# A helical minibinder against a WXG100 family protein

This site posed the problem of covering a long, largely nonpolar helical surface while also satisfying the exposed backbone of the turn at one end. The target was a WXG100 family type VII secretion target from Actinomycetota, and the binder was a 90-residue miniprotein. All structures and outcomes here reflect a computed picture of the interface, and none was measured at the bench.

Target sequence: MARIGGELDQLAALKSTFDRQSALVTEMLTSIRNQLGNTYWEGPAAARFREAWQADFEPMLQRLQTSMNESGAEINRRREALRNAGS

Starting binder: NIIRQNKFLIDMSLKWLEPVVKEAKKNGDKSPKDAADLITTIKKKLITLYENLVSIDDDDDDDDEEDKEEIKEFTEEIDKKFEKVLKLLQ

Predicted starting complex, target first:
Amino acid sequence: MARIGGELDQLAALKSTFDRQSALVTEMLTSIRNQLGNTYWEGPAAARFREAWQADFEPMLQRLQTSMNESGAEINRRREALRNAGS
Amino acid sequence: NIIRQNKFLIDMSLKWLEPVVKEAKKNGDKSPKDAADLITTIKKKLITLYENLVSIDDDDDDDDEEDKEEIKEFTEEIDKKFEKVLKLLQ
Repeated sequence: MARIGGELDQLAALKSTFDRQSALVTEMLTSIRNQLGNTYWEGPAAARFREAWQADFEPMLQRLQTSMNESGAEINRRREALRNAGS
Repeated sequence: NIIRQNKFLIDMSLKWLEPVVKEAKKNGDKSPKDAADLITTIKKKLITLYENLVSIDDDDDDDDEEDKEEIKEFTEEIDKKFEKVLKLLQ
């Protein structure tokens, strides 16, 4: 009896965790955008922060999220390969 | 790898935030407390992402004690650096 079912469960849990991490990045992006829209912080430093946020910080978070999504997709490819081997 | 990307993002955030915060204090930006709230949100979210990512690393049941210490050292270092930035707003 192969323990393929145990490995499939572990990969499913790992995929779910990466999906949660991706959702946390979306939550972070939304939360900071909302705070920036509602903040009374104003002045030259606030303008510089908004500029760096849009130009650098936000794209880096999005790249991190893309990496999380790609890891999840790779895990799904492994799950499909294991399922096909067991069928 | 993703953990390195997350650490790099944290380091970049600190490098950009410190001069911005010094400028906010020096130039009298309005409502520096709102800046502190934003920075606190960034810190909390980044630390949460890091802690969750290192738990994913699926080093299964190997030496959790060493991994816990490494995570604690990094989290404490980052917390200290963000606190230094937040003090510039006070």

The binder laid its first two helices along the target's helices, and the loop between them met the target's turn, Thr39 to Gly43. Substitutions were always in the binder, and each mutant was compared with its parent, the best design at that point.

## The loop and the second helix

D29Y/K30Y had a strongly unfavorable effect on predicted binding. Binder Asp29 had hydrogen-bonded to target Trp41 and the backbone of Ala45 and Ala46, while binder Lys30 paired backbone to backbone with target Glu42. The mutant could not be placed reliably. A bulky ring probably made a poor stand-in for a carboxylate at the start of a target helix, although either tyrosine could have been responsible.

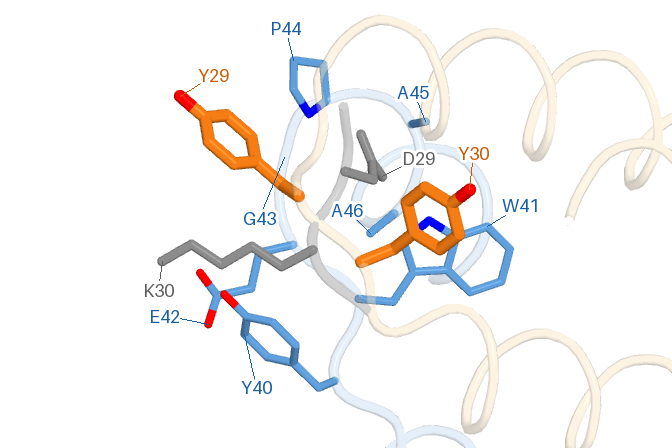
D29Y/K30Y beside target Tyr40 to Ala46, with old side chains in gray, new ones in orange and target residues in blue. These views use one predicted model apiece and draw its polar contacts as dashes; the text goes by what most predictions agree on, which may be fewer bonds.

Incorporating N6D/L38I boosted predicted affinity, and this mutant became the parent. Binder position 6, on the first helix, only grazed target Leu64 before and after. On the second helix, Ile38 kept the leucine's contacts with target Gln35, Trp41 and Phe49 but left Leu36. Binder Thr41 gained target Ile32, and binder Leu49 lost a backbone hydrogen bond to target Gln21. The β-branched side chain may have reseated the helix, but neither substitution was tested alone.

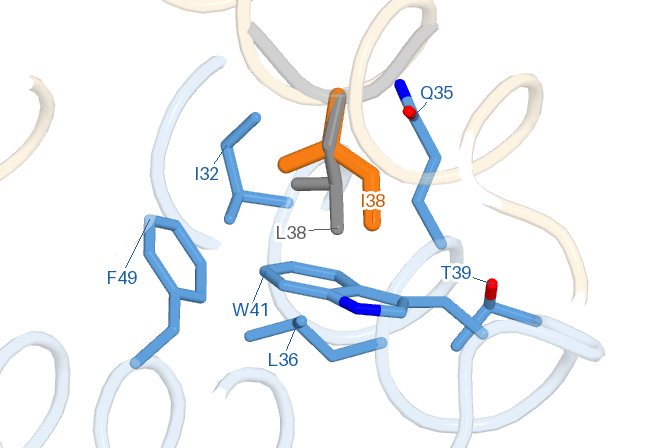
L38I among target Gln35, Leu36, Trp41 and Phe49.

D29N/I42R led to a large loss of predicted affinity. No dependable binding mode emerged. Asparagine kept the shape of binder Asp29 without its charge, while arginine put a charge where binder Ile42 had rested against nonpolar target Met28, Ile32 and Phe49. Either change could plausibly have been costly.

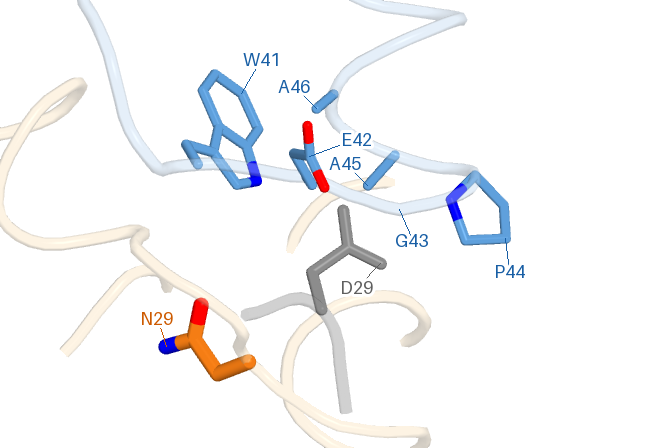
D29N, overlaid on the parent's pose, near target Trp41, Ala45 and Ala46.

## The ends of the site and the first helix

In the S31W/I56L mutant, modelled recognition of the target was far poorer. Ser31 in the binder loop had touched target Tyr40, and at the opposite end binder Ile56 had fitted against target Leu14, Thr17 and Phe18. The new complex was too uncertain to read, so crowding by tryptophan could not be distinguished from a misfit of leucine's different branching.

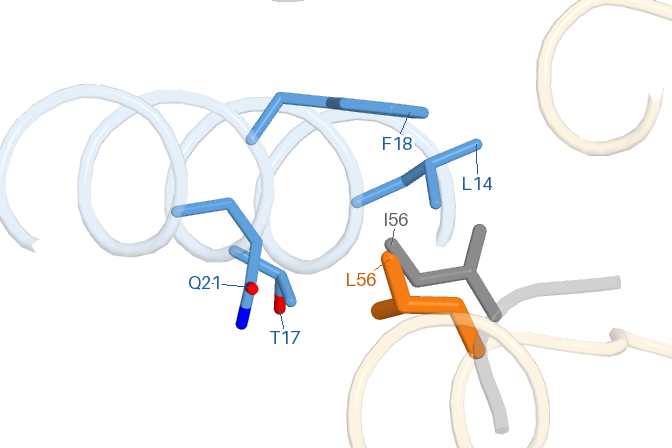
I56L next to target Leu14, Thr17, Phe18 and Gln21.

With W16K in place, the target was predicted to be engaged far worse than by the parent. Trp16, on the binder's first helix, had spread its ring over target Asp56, Phe57 and Met60, and the lysine mutant found no convincing placement. Any attraction to Asp56 apparently could not replace a broad cover for the nonpolar residues.

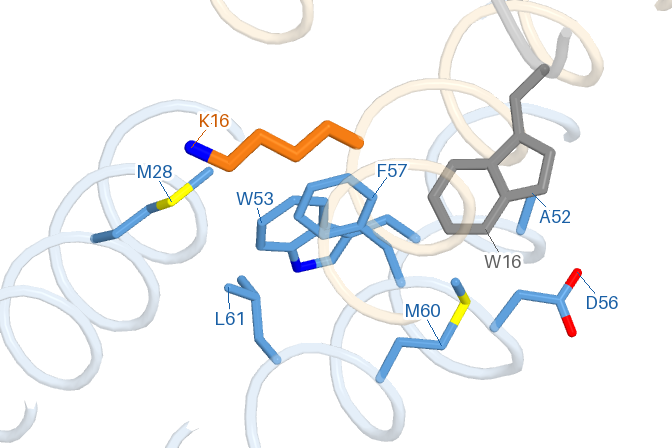
W16K, overlaid on the parent's pose, facing target Asp56, Phe57 and Met60.

The computed grip of the I2T/E23W mutant loosened sharply. At one end of the first helix, binder Ile2 had contacted target Phe18, Ser67 and Met68. At the other, binder Glu23 had touched target Ala45 and formed a salt bridge with Arg48. Threonine offered less nonpolar surface and tryptophan no charge, but without a trustworthy structure the blame could not be divided.

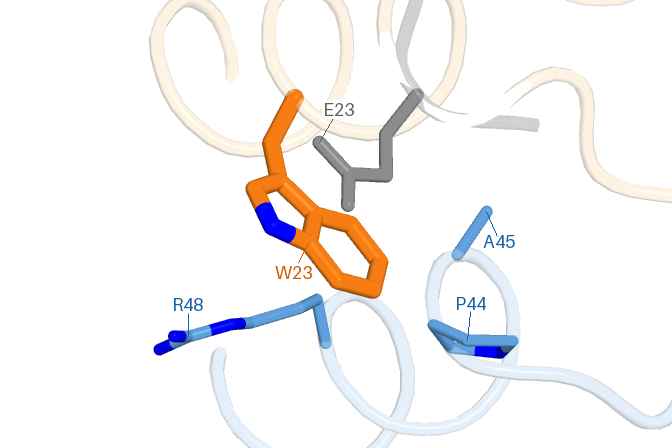
E23W near target Pro44, Ala45 and Arg48.

The predicted effect of D29K on binding was strongly unfavorable. The mutant had no well-defined position on the target, and this time binder Asp29 alone had changed. Backbone amides at the start of a helix, such as those of target Ala45 and Ala46, suit a negatively charged acceptor, so a positively charged donor was probably a mismatch.

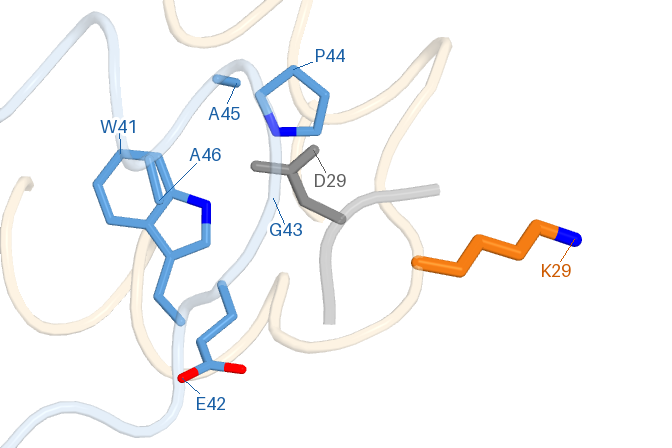
D29K, overlaid on the parent's pose, beside target Trp41 to Ala46.

Incorporating F8L left predicted affinity about the same, and the parent was kept. Phe8 on the binder's first helix had leaned on target Met60, whereas leucine made no lasting contact. Binder Asp6 picked up target Leu64, and binder Thr41 lost target Ile32. The ring seemed dispensable, perhaps because binder Leu9, Met12 and Trp16 also covered that methionine.

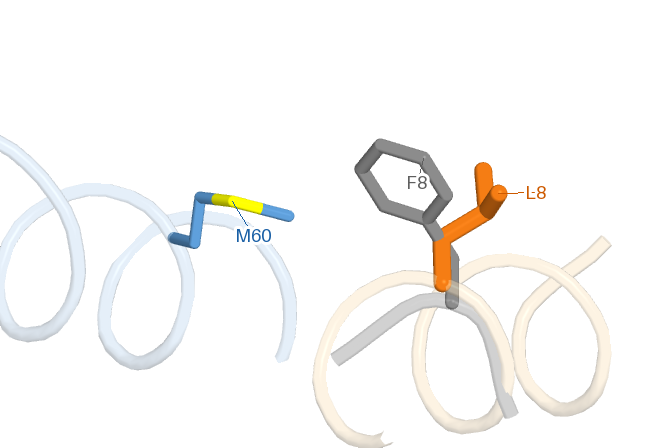
F8L beside target Met60.

V20I produced a large gain in predicted affinity and was carried forward into the parent. Val20, late in the binder's first helix, had touched target Trp41, Ala45 and Phe49. Isoleucine kept these and also reached Arg48, suggesting that its extra carbon filled spare room beside the aromatic rings. Farther away, binder Asp6, Leu49 and Leu53 gained target Leu64, Met68 and Gln21 respectively, while binder Thr41 and Leu49 let go of target Ile32 and Leu24.

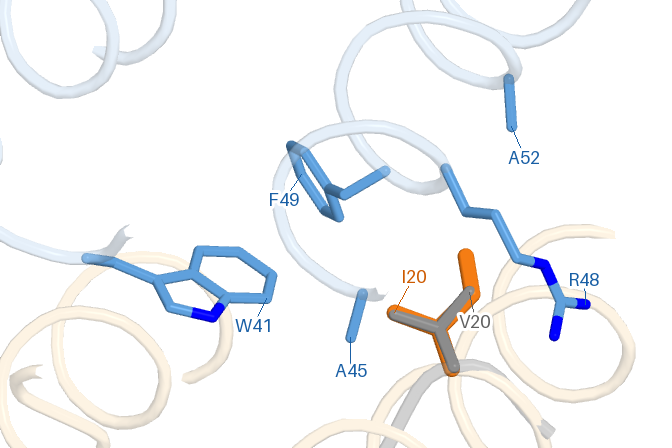
V20I among target Trp41, Ala45, Arg48 and Phe49.

## The binder's loops and the later turns of its second helix

In the D60S mutant, predicted recognition was intact, and the parent stayed. Binder position 60 lay in an acidic loop after the second helix. Neither aspartate nor serine held a contact with the target, which probably explained why removing the charge mattered little.

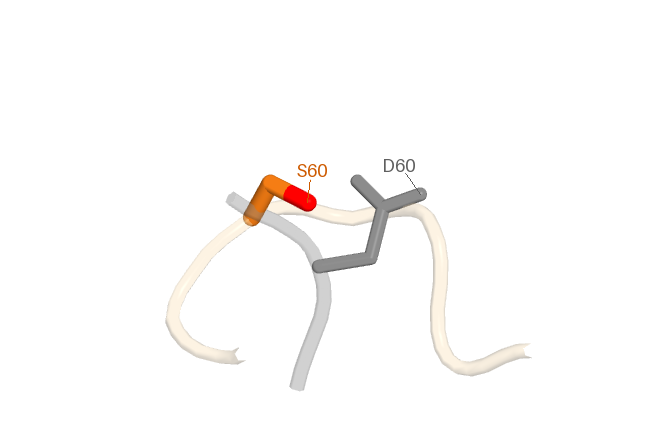
D60S, with no target residue near enough to draw.

With D29E/D59L in place, the modelled target was engaged about as well as by the parent, which was retained. Binder Glu29 preserved the hydrogen bonds to target Trp41 and the Ala45 and Ala46 backbone, and binder position 59 had no stable contact either way. Nearby contacts shifted, and binder Lys30 lost its backbone bond to target Glu42. The turn appeared to accept a longer side chain that still ended in a carboxylate.

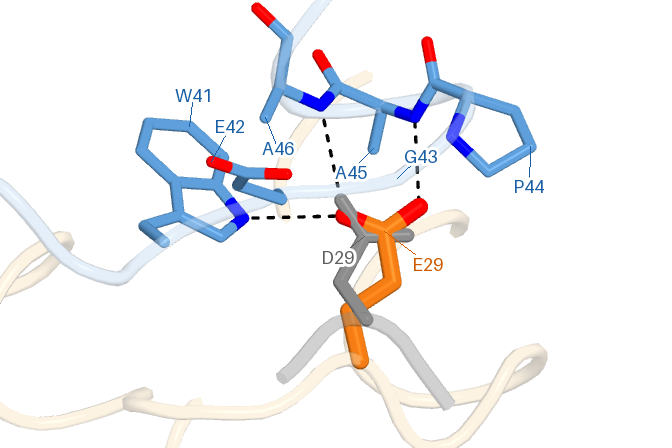
D29E, from D29E/D59L, against target Trp41, Gly43, Ala45 and Ala46.

The predicted grip of the K45V mutant neither tightened nor loosened appreciably, and valine was not adopted. Lys45, on the binder's second helix, had formed a salt bridge with target Glu27 in the starting design, but in the parent it only lay against Met28. Valine kept that contact and added target Leu24, amid other shifts along both binder helices. The lysine's charge therefore seemed to contribute little.

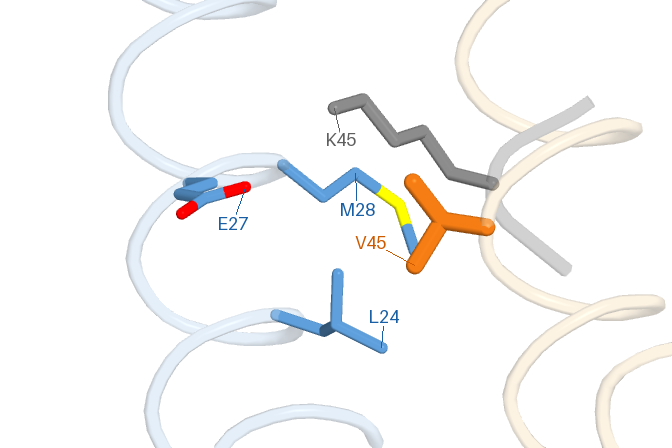
K45V near target Leu24, Glu27 and Met28.

D29E/L49Y was strongly unfavorable for computed binding. Binder Glu29 made the same hydrogen bonds as before. Binder Leu49 had contacted target Val25 and Met68, and tyrosine kept both while adding Leu64 and Gln21, the latter with a backbone hydrogen bond. On the first helix, however, binder Ile2 and Gln5 lost target Ser67, and binder Trp16 shifted from target Met60 toward Ala52. Since glutamate had been tolerated, tyrosine was the likelier cause, perhaps by wedging the neighboring helix out of position.

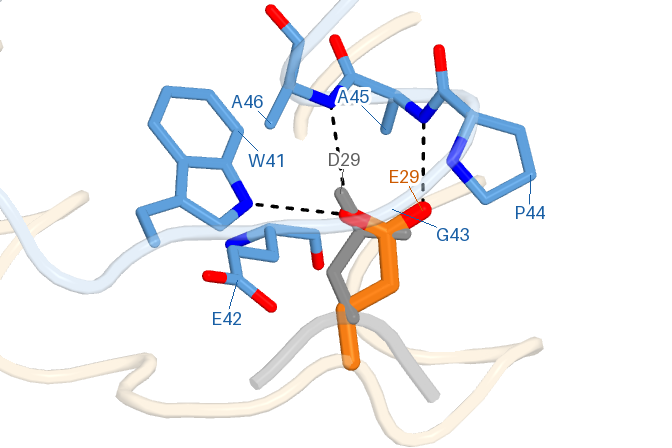
D29E, from D29E/L49Y, beside target Trp41 to Ala46.

Incorporating L53F reduced predicted affinity. Leu53 on the binder's second helix had sat against target Gln21 and Met68, and phenylalanine kept Gln21 but traded Met68 for Phe18. Binder Leu49 also left target Met68, gaining Leu24 and a backbone hydrogen bond to Gln21. The rigid ring may have fitted less snugly, leaving the methionine less well covered.

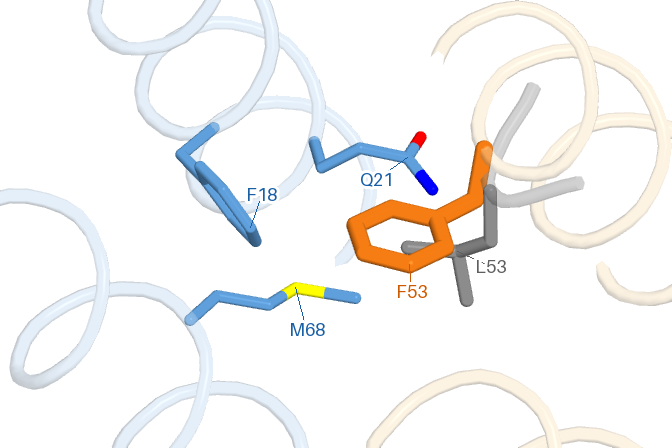
L53F among target Phe18, Gln21 and Met68.

D29E/T48K gave rough parity in predicted affinity and was not carried forward. Binder Glu29 again held the target's turn, and binder Lys30 again lost its backbone bond. On the second helix, Lys48 reached target Leu24, where threonine had made no regular contact. Binder Trp16 exchanged target Asp56 and Met60 for Phe49 and Ala52. These changes were either minor or offset one another.

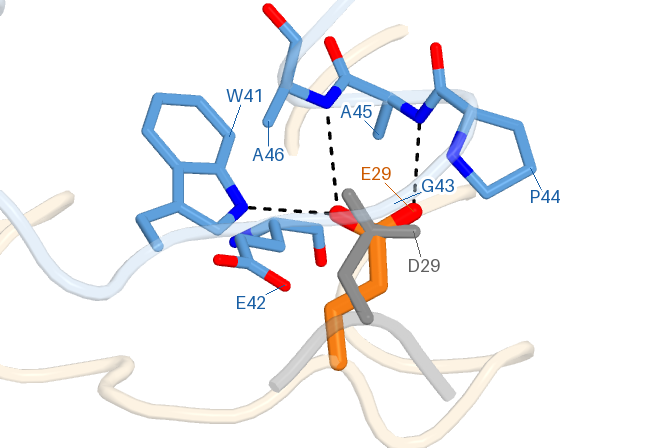
D29E, from D29E/T48K, near target Trp41, Gly43, Ala45 and Ala46.

In the D29H mutant, predicted recognition was far poorer. No reliable complex was obtained once histidine replaced the aspartate that had bonded to target Trp41, Ala45 and Ala46. Histidine can form hydrogen bonds but is bulkier and mostly neutral, so the result fitted the inference that this binder position needed a carboxylate.

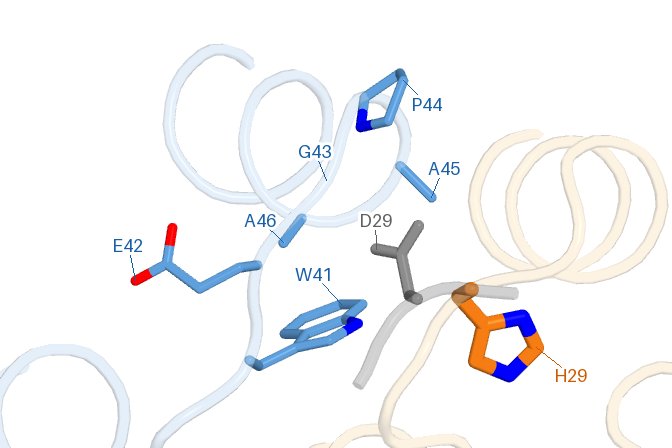
D29H beside target Trp41 to Ala46.

## The whole interface

The best design was the N6D/V20I/L38I mutant, which was predicted to bind far better than the starting design.

Final binder: NIIRQDKFLIDMSLKWLEPIVKEAKKNGDKSPKDAADIITTIKKKLITLYENLVSIDDDDDDDDEEDKEEIKEFTEEIDKKFEKVLKLLQ

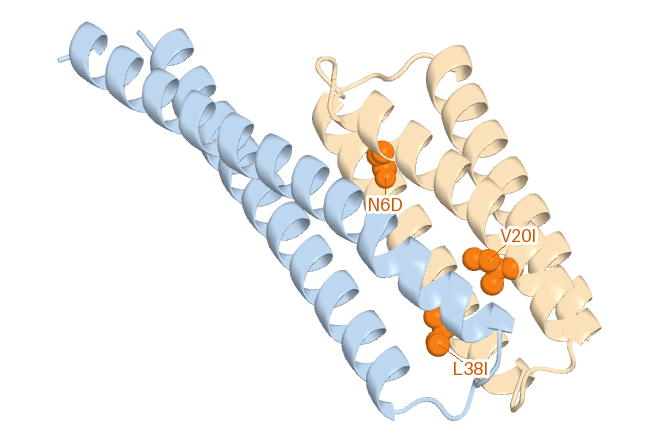
The final complex, with the target in pale blue, the binder in pale orange and the side chains changed by N6D/V20I/L38I as orange spheres.

The predictions favored a polar anchor at the target's turn next to a closely fitted nonpolar face. The anchor was a carboxylate at binder position 29, aspartate or glutamate, bonded to target Trp41 and the Ala45 and Ala46 backbone. On the nonpolar face they favored binder Trp16 near target Phe57, Ile20 against target Trp41 and Phe49, and leucine at 53, and probably 49, against target Met68. Binder Ile38 and Asp6 were favored as a pair, while positions 8, 45, 48, 59 and 60 tolerated the substitutions tried.

The clearest things to avoid in the binder were lysine or histidine at 29, lysine at 16 and, less severely, phenylalanine at 53. Tyrosine at 29 or 49 and arginine at the nonpolar position 42 were also suspect, although they appeared only in double mutants. Overall, the predictions favored small adjustments to aliphatic shape over adding aromatic bulk.